# Tuning a minibinder against Spx

The target was the regulatory protein Spx.

Target sequence: MMTLFGIKNCDTCRKARKALEGQGQPFQFHDLREDGLSAPLLEDILERVPVLTLLNKRSTTWRQLPDEDKADIDGDKARRLMMANPTLIKRPLLDTGDDILVGFRDGDYDNL

Starting binder sequence: GPLEEVEPEQREMYRRLAAALRAGDERAFVNAALDHQASEEVVERAIRLFSGRVDSPFNRAILRRHRAELAR

Modelled complex:
Amino acid sequence: MMTLFGIKNCDTCRKARKALEGQGQPFQFHDLREDGLSAPLLEDILERVPVLTLLNKRSTTWRQLPDEDKADIDGDKARRLMMANPTLIKRPLLDTGDDILVGFRDGDYDNL
Amino acid sequence: GPLEEVEPEQREMYRRLAAALRAGDERAFVNAALDHQASEEVVERAIRLFSGRVDSPFNRAILRRHRAELAR
């Protein structure tokens, strides 16, 4: 059973869901805001995605952070920021069981 | 109406984009697009549906800014 992580009203997450549905792929959608984010869940993702790769610097949350919160960022600081602000996690994330696919562009799910 | 032309799941996104276009508020538009991870296609569609003018200095500025954000 694959799990698609994201935020339900994001267009890339909508497109990813439609791609899986169009292929008839069984999956569960997990909304990082509404369904939550636990430390164990984040650490499970981080076993397959480097924390600084997972960090979403495009989010308005990141852009609005004070410069001191963004300075000298390391793995521990990035984890704390993500736990406090799930929009700082790149989305969608598709957990295929073996790998996690980060982000979505048309065609990304063609070889599942 | 134009909101009826988009899928129900997209209506909140397009509502926010339309409100920013009506207010002439570039920052609000780009922030809404980033919050919803809108593609360039979505931004172009919002302009077509809700701006009434496809080519204006304001519309060129939001397209340019959004493209820059997507390239980062």

Nothing here was measured; every structure and every effect on binding was predicted.

## Candidate 1

The binder's first swaps were V to D at position 6, in a loop, and F to R at position 50, in helix 3. Neither original residue touched the target consistently. The predicted outcome was a large loss of binding, so the starting binder remained the working design. No reliable complex emerged, perhaps because trading hydrophobic side chains for charges disturbed the fold.

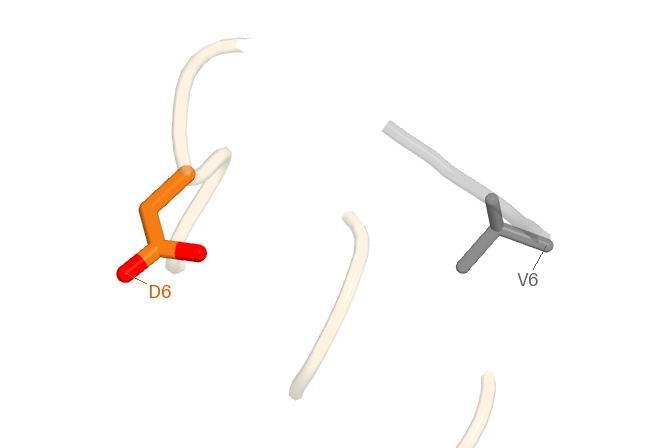
V to D at position 6, overlaid on the earlier pose, with the old side chain gray, the new orange, and no target residue (otherwise blue) in range. Throughout, dashed lines are the polar contacts of just the one model drawn; the discussion ignores those that don't recur across predictions.

## Candidate 2

S to H at position 39 replaced a loop serine that hydrogen-bonded to target K15. This variant was predicted to bind less tightly than the working design and was dropped. The histidine lay against target D11, T12 and K15 and bonded to D11, but binder Q37 traded its side-chain bond to target T12 for a backbone one, possibly a poor exchange.

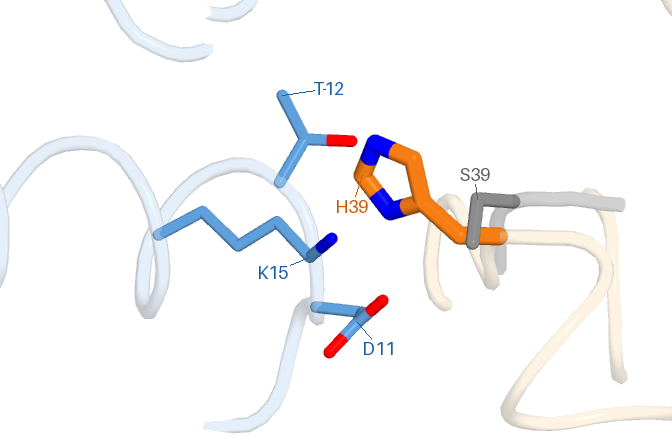
S to H at position 39, beside target D11, T12 and K15.

## Candidate 3

S to H at position 39 returned alongside H to M at position 36, in helix 2, where histidine had rested against target N9 and bonded to its backbone. Incorporating both raised predicted affinity, giving a new working design. M36 still leaned on N9 and kept the main-chain bond to target D11, while binder Q37 retained its side-chain bond to target T12. Only the methionine distinguished this from candidate 2, suggesting that hydrophobic packing suited position 36.

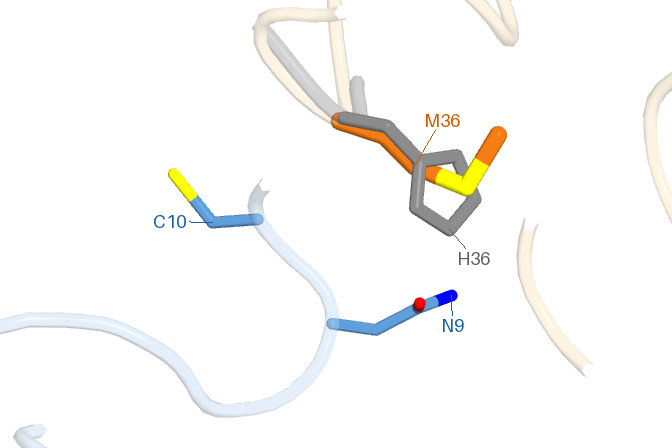
H to M at position 36, beside target N9 and C10.

## Candidate 4

R to L at position 16, in helix 1, accompanied N to Y at position 31, in helix 2. The arginine had grazed target N9, and the asparagine had sat against target T60. The computed outcome was no real change in binding, and neither swap was kept. Y31 also reached target R63, and binder E9 paired with target R14, apparently for little net benefit.

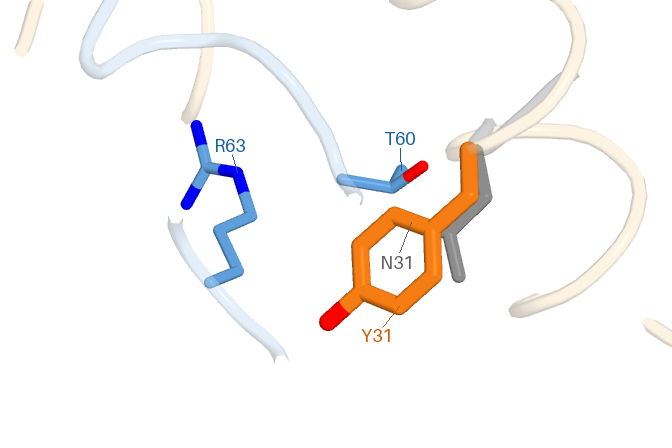
N to Y at position 31, near target T60 and R63.

## Candidate 5

This candidate combined N to L at position 31, A to K at position 38 and R to W at position 72. The originals had, respectively, touched target T60, brushed D11 and made a backbone bond to R58. The variant was predicted to bind far less tightly and was discarded. It could not be placed reliably, so no single swap could be blamed.

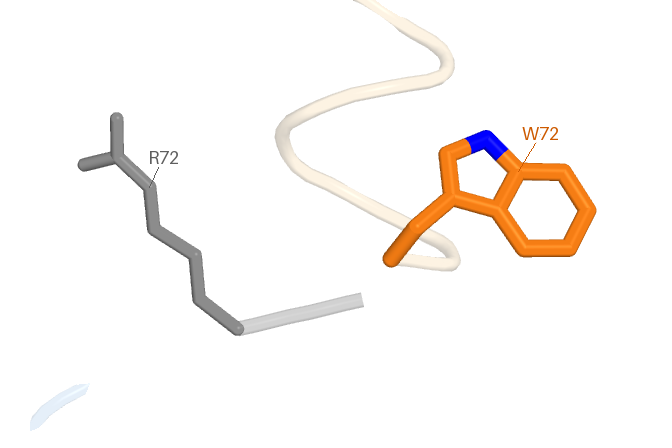
R to W at position 72, overlaid on the earlier pose, with no target residue nearby.

## Candidate 6

Q to L at position 10, in helix 1, came with R to V at position 27, in helix 2. The glutamine had lain against target R14; the arginine had no lasting target contact. Incorporating the pair improved modelled affinity, and both were carried forward. L10 stayed against R14, V27 found no partner, and binder M13 gained a backbone bond to target N9. Leucine may suit the aliphatic stem of R14, though neither swap was tested alone.

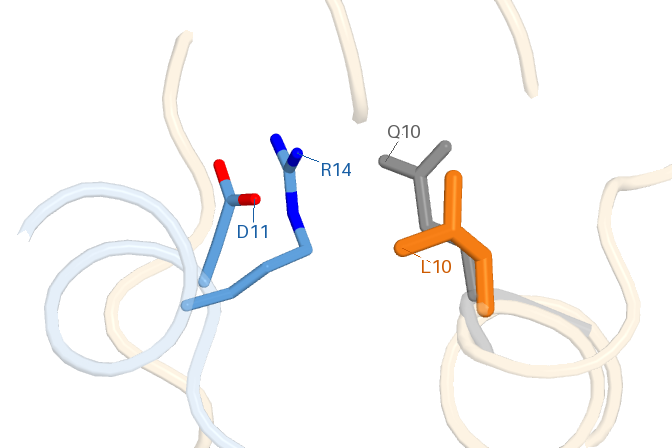
Q to L at position 10, near target D11 and R14.

## Candidate 7

Q to N at position 37 and H to L at position 39 altered the same loop. Q37 had nestled among target C10, T12 and R91, and H39 had bonded to target D11. The predicted outcome was a large loss of binding, and both were rejected. The shorter N37 stopped packing against R91, and leucine could not supply histidine's side-chain hydrogen bond; either loss might have mattered.

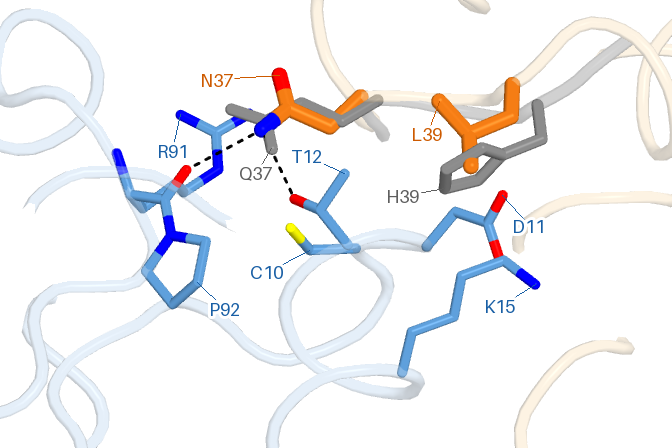
Q to N at position 37 and H to L at position 39, among target C10, D11, T12, K15 and R91.

## Candidate 8

The swaps were R to E at position 16, M to Y at position 36 and S to T at position 51. M36 had pressed against target N9, R16 had skimmed it, and S51, in helix 3, had no regular target partner. This variant was predicted to bind more tightly and became the working design. Y36 preserved methionine's contacts, E16 and T51 made none steadily, and binder Q37 added a main-chain bond to target T12. The ring may have covered N9 better, but the credit could not be divided.

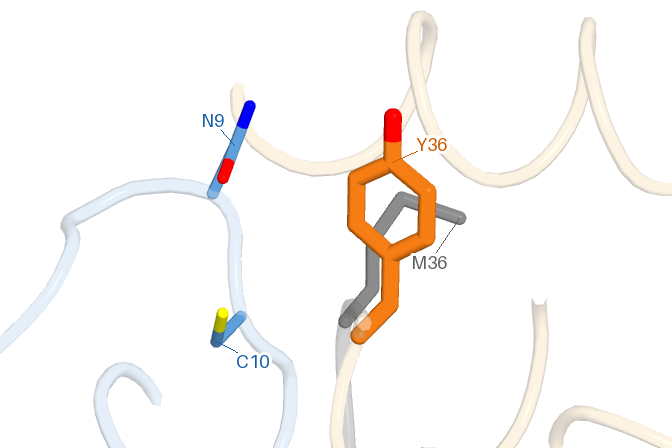
M to Y at position 36, beside target N9 and C10.

## Candidate 9

Y to H at position 36 restored the original residue where tyrosine had lain on target N9. Incorporating it sharply reduced predicted affinity, so tyrosine stayed. Histidine bonded to the N9 backbone but lost the packing, and binder E9 lost a salt bridge to target R17. Again, a larger, less polar side chain seemed worth more here than a hydrogen bond.

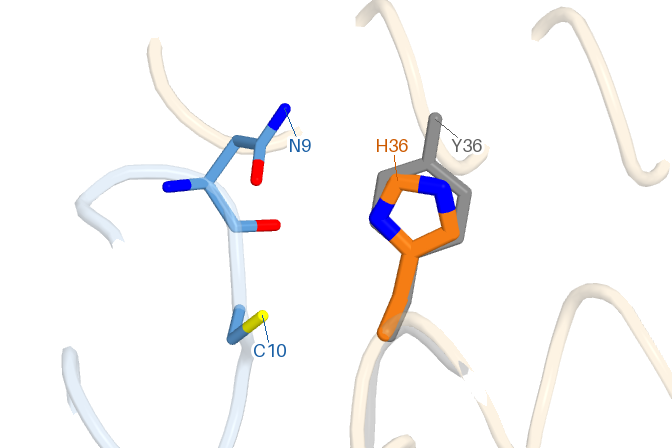
Y to H at position 36, beside target N9 and C10.

## Candidate 10

E to F at position 7 replaced a loop glutamate that only just reached target R14. The computed outcome was a large loss of binding, and the swap was dropped. Phenylalanine settled against R14, so the contacts did not explain the result; losing a negative charge near a basic surface may have contributed.

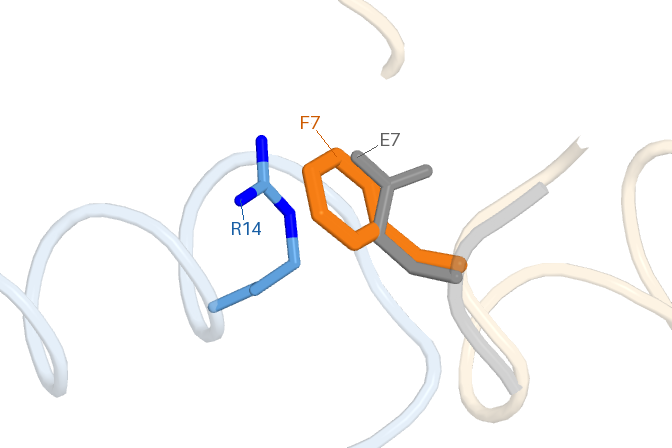
E to F at position 7, next to target R14.

## Candidate 11

E to S at position 12 and M to E at position 13, both in helix 1, joined Y to S at position 36. E12 had hydrogen-bonded to target N9 and Y36 had covered it, while M13 had no persistent contact. The variant was expected to bind far less tightly and was set aside. No dependable binding mode appeared, plausibly because N9 lost two partners at once.

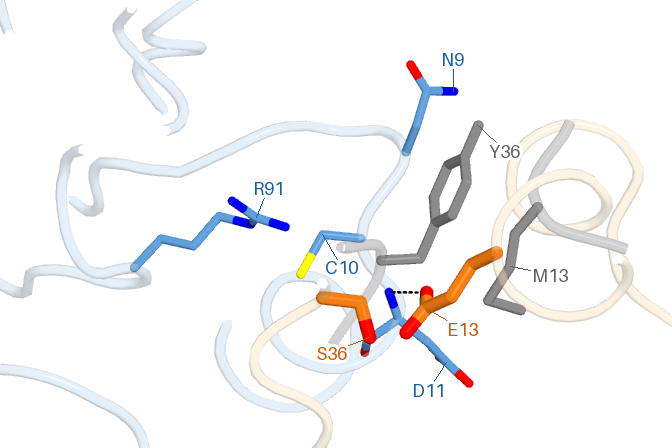
Y to S at position 36 and M to E at position 13, with target N9, C10, D11 and R91.

## Candidate 12

A to N at position 38 enlarged a loop residue that brushed target D11. Incorporating it cut predicted affinity steeply, and alanine was retained. The complex became uncertain, suggesting that this loop had little tolerance for a bigger, polar side chain here.

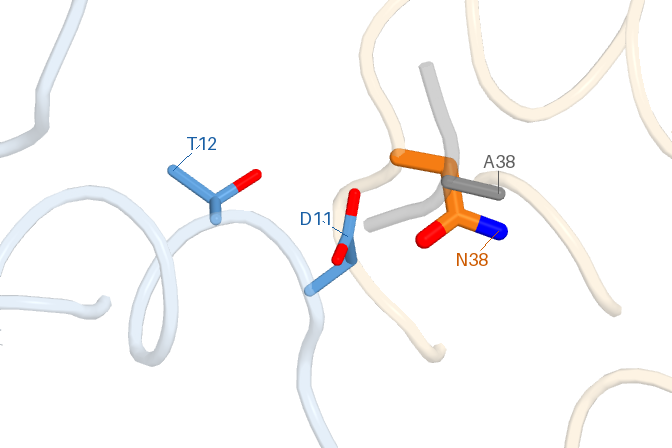
A to N at position 38, near target D11 and T12.

## Candidate 13

N to D at position 31 put a charge where asparagine had touched target T60 and hydrogen-bonded to R63. The predicted outcome was essentially unchanged binding, so asparagine stayed. Aspartate kept the T60 contact and formed a salt bridge with R63, whose benefit was perhaps offset by the cost of shedding water.

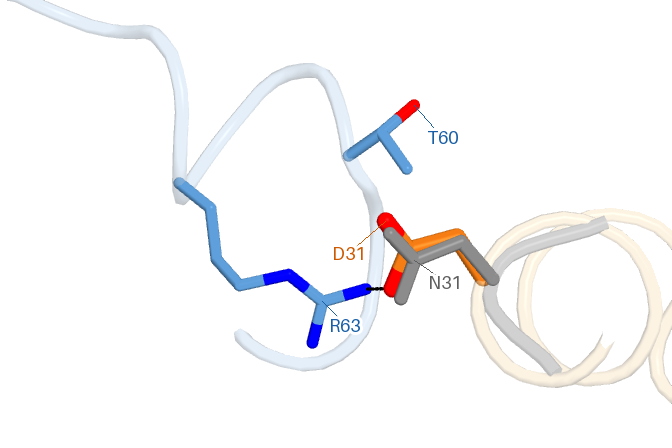
N to D at position 31, near target T60 and R63.

## Candidate 14

I to F at position 47 changed a helix 3 residue with no sustained target contact. This variant was predicted to bind more tightly and became the working design. Phenylalanine did not engage the target either, so the contacts offered no explanation. It may have improved the binder's own packing.

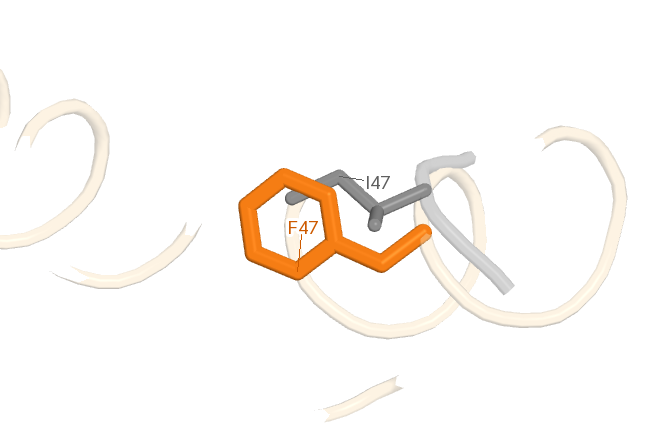
I to F at position 47, with no target residue nearby.

## Candidate 15

E to Q at position 7 and A to Y at position 38 replaced residues that lightly touched target R14 and D11, respectively. Incorporating them greatly lowered modelled affinity, and neither was kept. No convincing complex formed. Both the lost charge and the added bulk were suspects, given candidates 10 and 12.

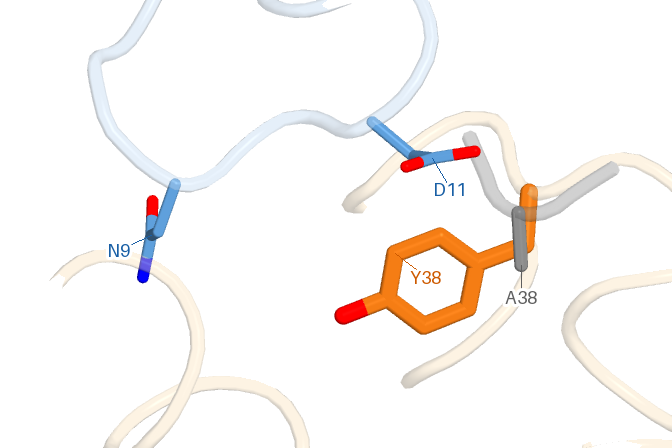
A to Y at position 38, near target N9 and D11.

## Candidate 16

E to D at position 9 shortened a helix 1 residue salt-bridged to target R14, and Q to D at position 37 replaced an amide bonded to the backbone of target R91. The predicted outcome was a large loss of binding, and both were rejected. D9 paired with target R17 instead, and D37 formed a salt bridge with R91. Aspartate cannot donate a hydrogen bond as glutamine does, and the new charge pairs apparently did not compensate.

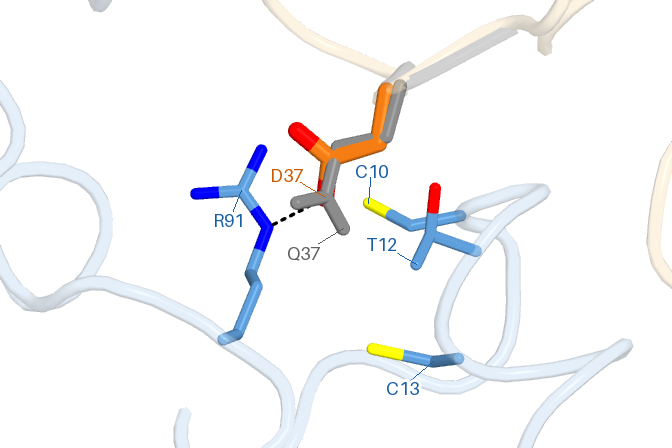
Q to D at position 37, among target C10, T12, C13 and R91.

## Candidate 17

E to L at position 9, E to H at position 12 and H to Y at position 39 replaced polar partners of target R14, N9 and D11, respectively. The variant was predicted to bind far less tightly and was discarded. Its placement was unresolved, possibly because several polar anchors changed together.

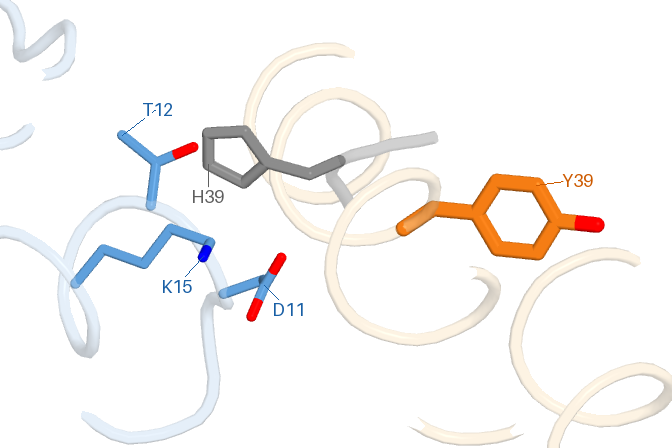
H to Y at position 39, overlaid on the earlier pose beside target D11, T12 and K15.

## Candidate 18

E to A at position 9 and E to R at position 12 removed the same partners of target R14 and N9, while A to G at position 38 trimmed the residue beside target D11. Incorporating these severely reduced computed affinity, and none was kept. With no trustworthy complex to inspect, charge repulsion and a floppier loop remained guesses.

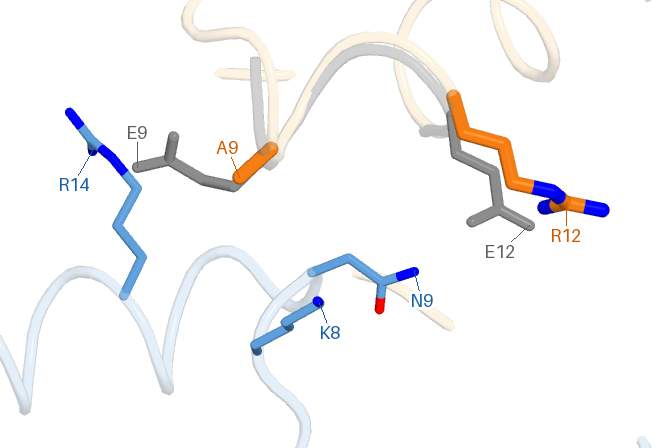
E to A at position 9 and E to R at position 12, overlaid on the earlier pose near target K8, N9 and R14.

## Candidate 19

L to N at position 34 and D to M at position 35 altered helix 2. Leucine had skimmed target R58 and R63, and aspartate had bonded to both the side chain and backbone of target T60. The predicted outcome was a large loss of binding, leaving the working design unchanged. N34 bonded to R58 and T60, while M35 lay against target T87. Losing aspartate's grip on T60 probably outweighed those additions.

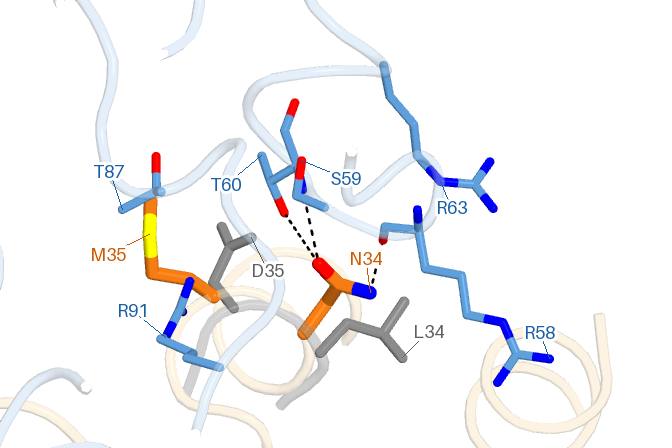
D to M at position 35 and L to N at position 34, with target R58, T60, T87 and R91.

## The final design

Candidate 14 was best overall, with a confidently modelled interface and far better predicted binding than the start. It carried the new residues L10, E16, V27, Y36, H39, F47 and T51.

Final binder sequence: GPLEEVEPELREMYRELAAALRAGDEVAFVNAALDYQAHEEVVERAFRLFTGRVDSPFNRAILRRHRAELAR

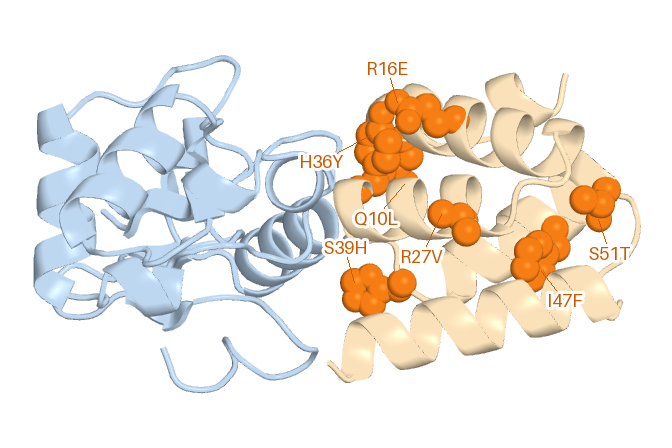
The final complex, with the target pale blue, the binder pale orange and the changed side chains as orange spheres.

## What the predictions favored

Binder positions 35 to 39 carried the core of the interface. The predictions favored aspartate at 35 to hold target T60, a large, fairly hydrophobic residue such as tyrosine at 36 against target N9, glutamine at 37 to reach target C10, T12 and R91, and alanine at 38. Histidine at 39 bonded to target D11, but was favored only alongside a swap at 36.

On helix 1, the predictions favored glutamates at 7 and 9 and leucine at 10 near target R14, with glutamate at 12 bonding to target N9. Position 31 appeared tolerant, and phenylalanine at 47 helped without a steady target contact. The preferences at 9, 10, 12, 35 and 37 rested on combined swaps and were less certain.

The changes to avoid were stripping acidic residues from the face near target R14, shortening binder Q37, resizing A38, and giving up established hydrogen bonds at 35, 37 or 39 in exchange for new contacts.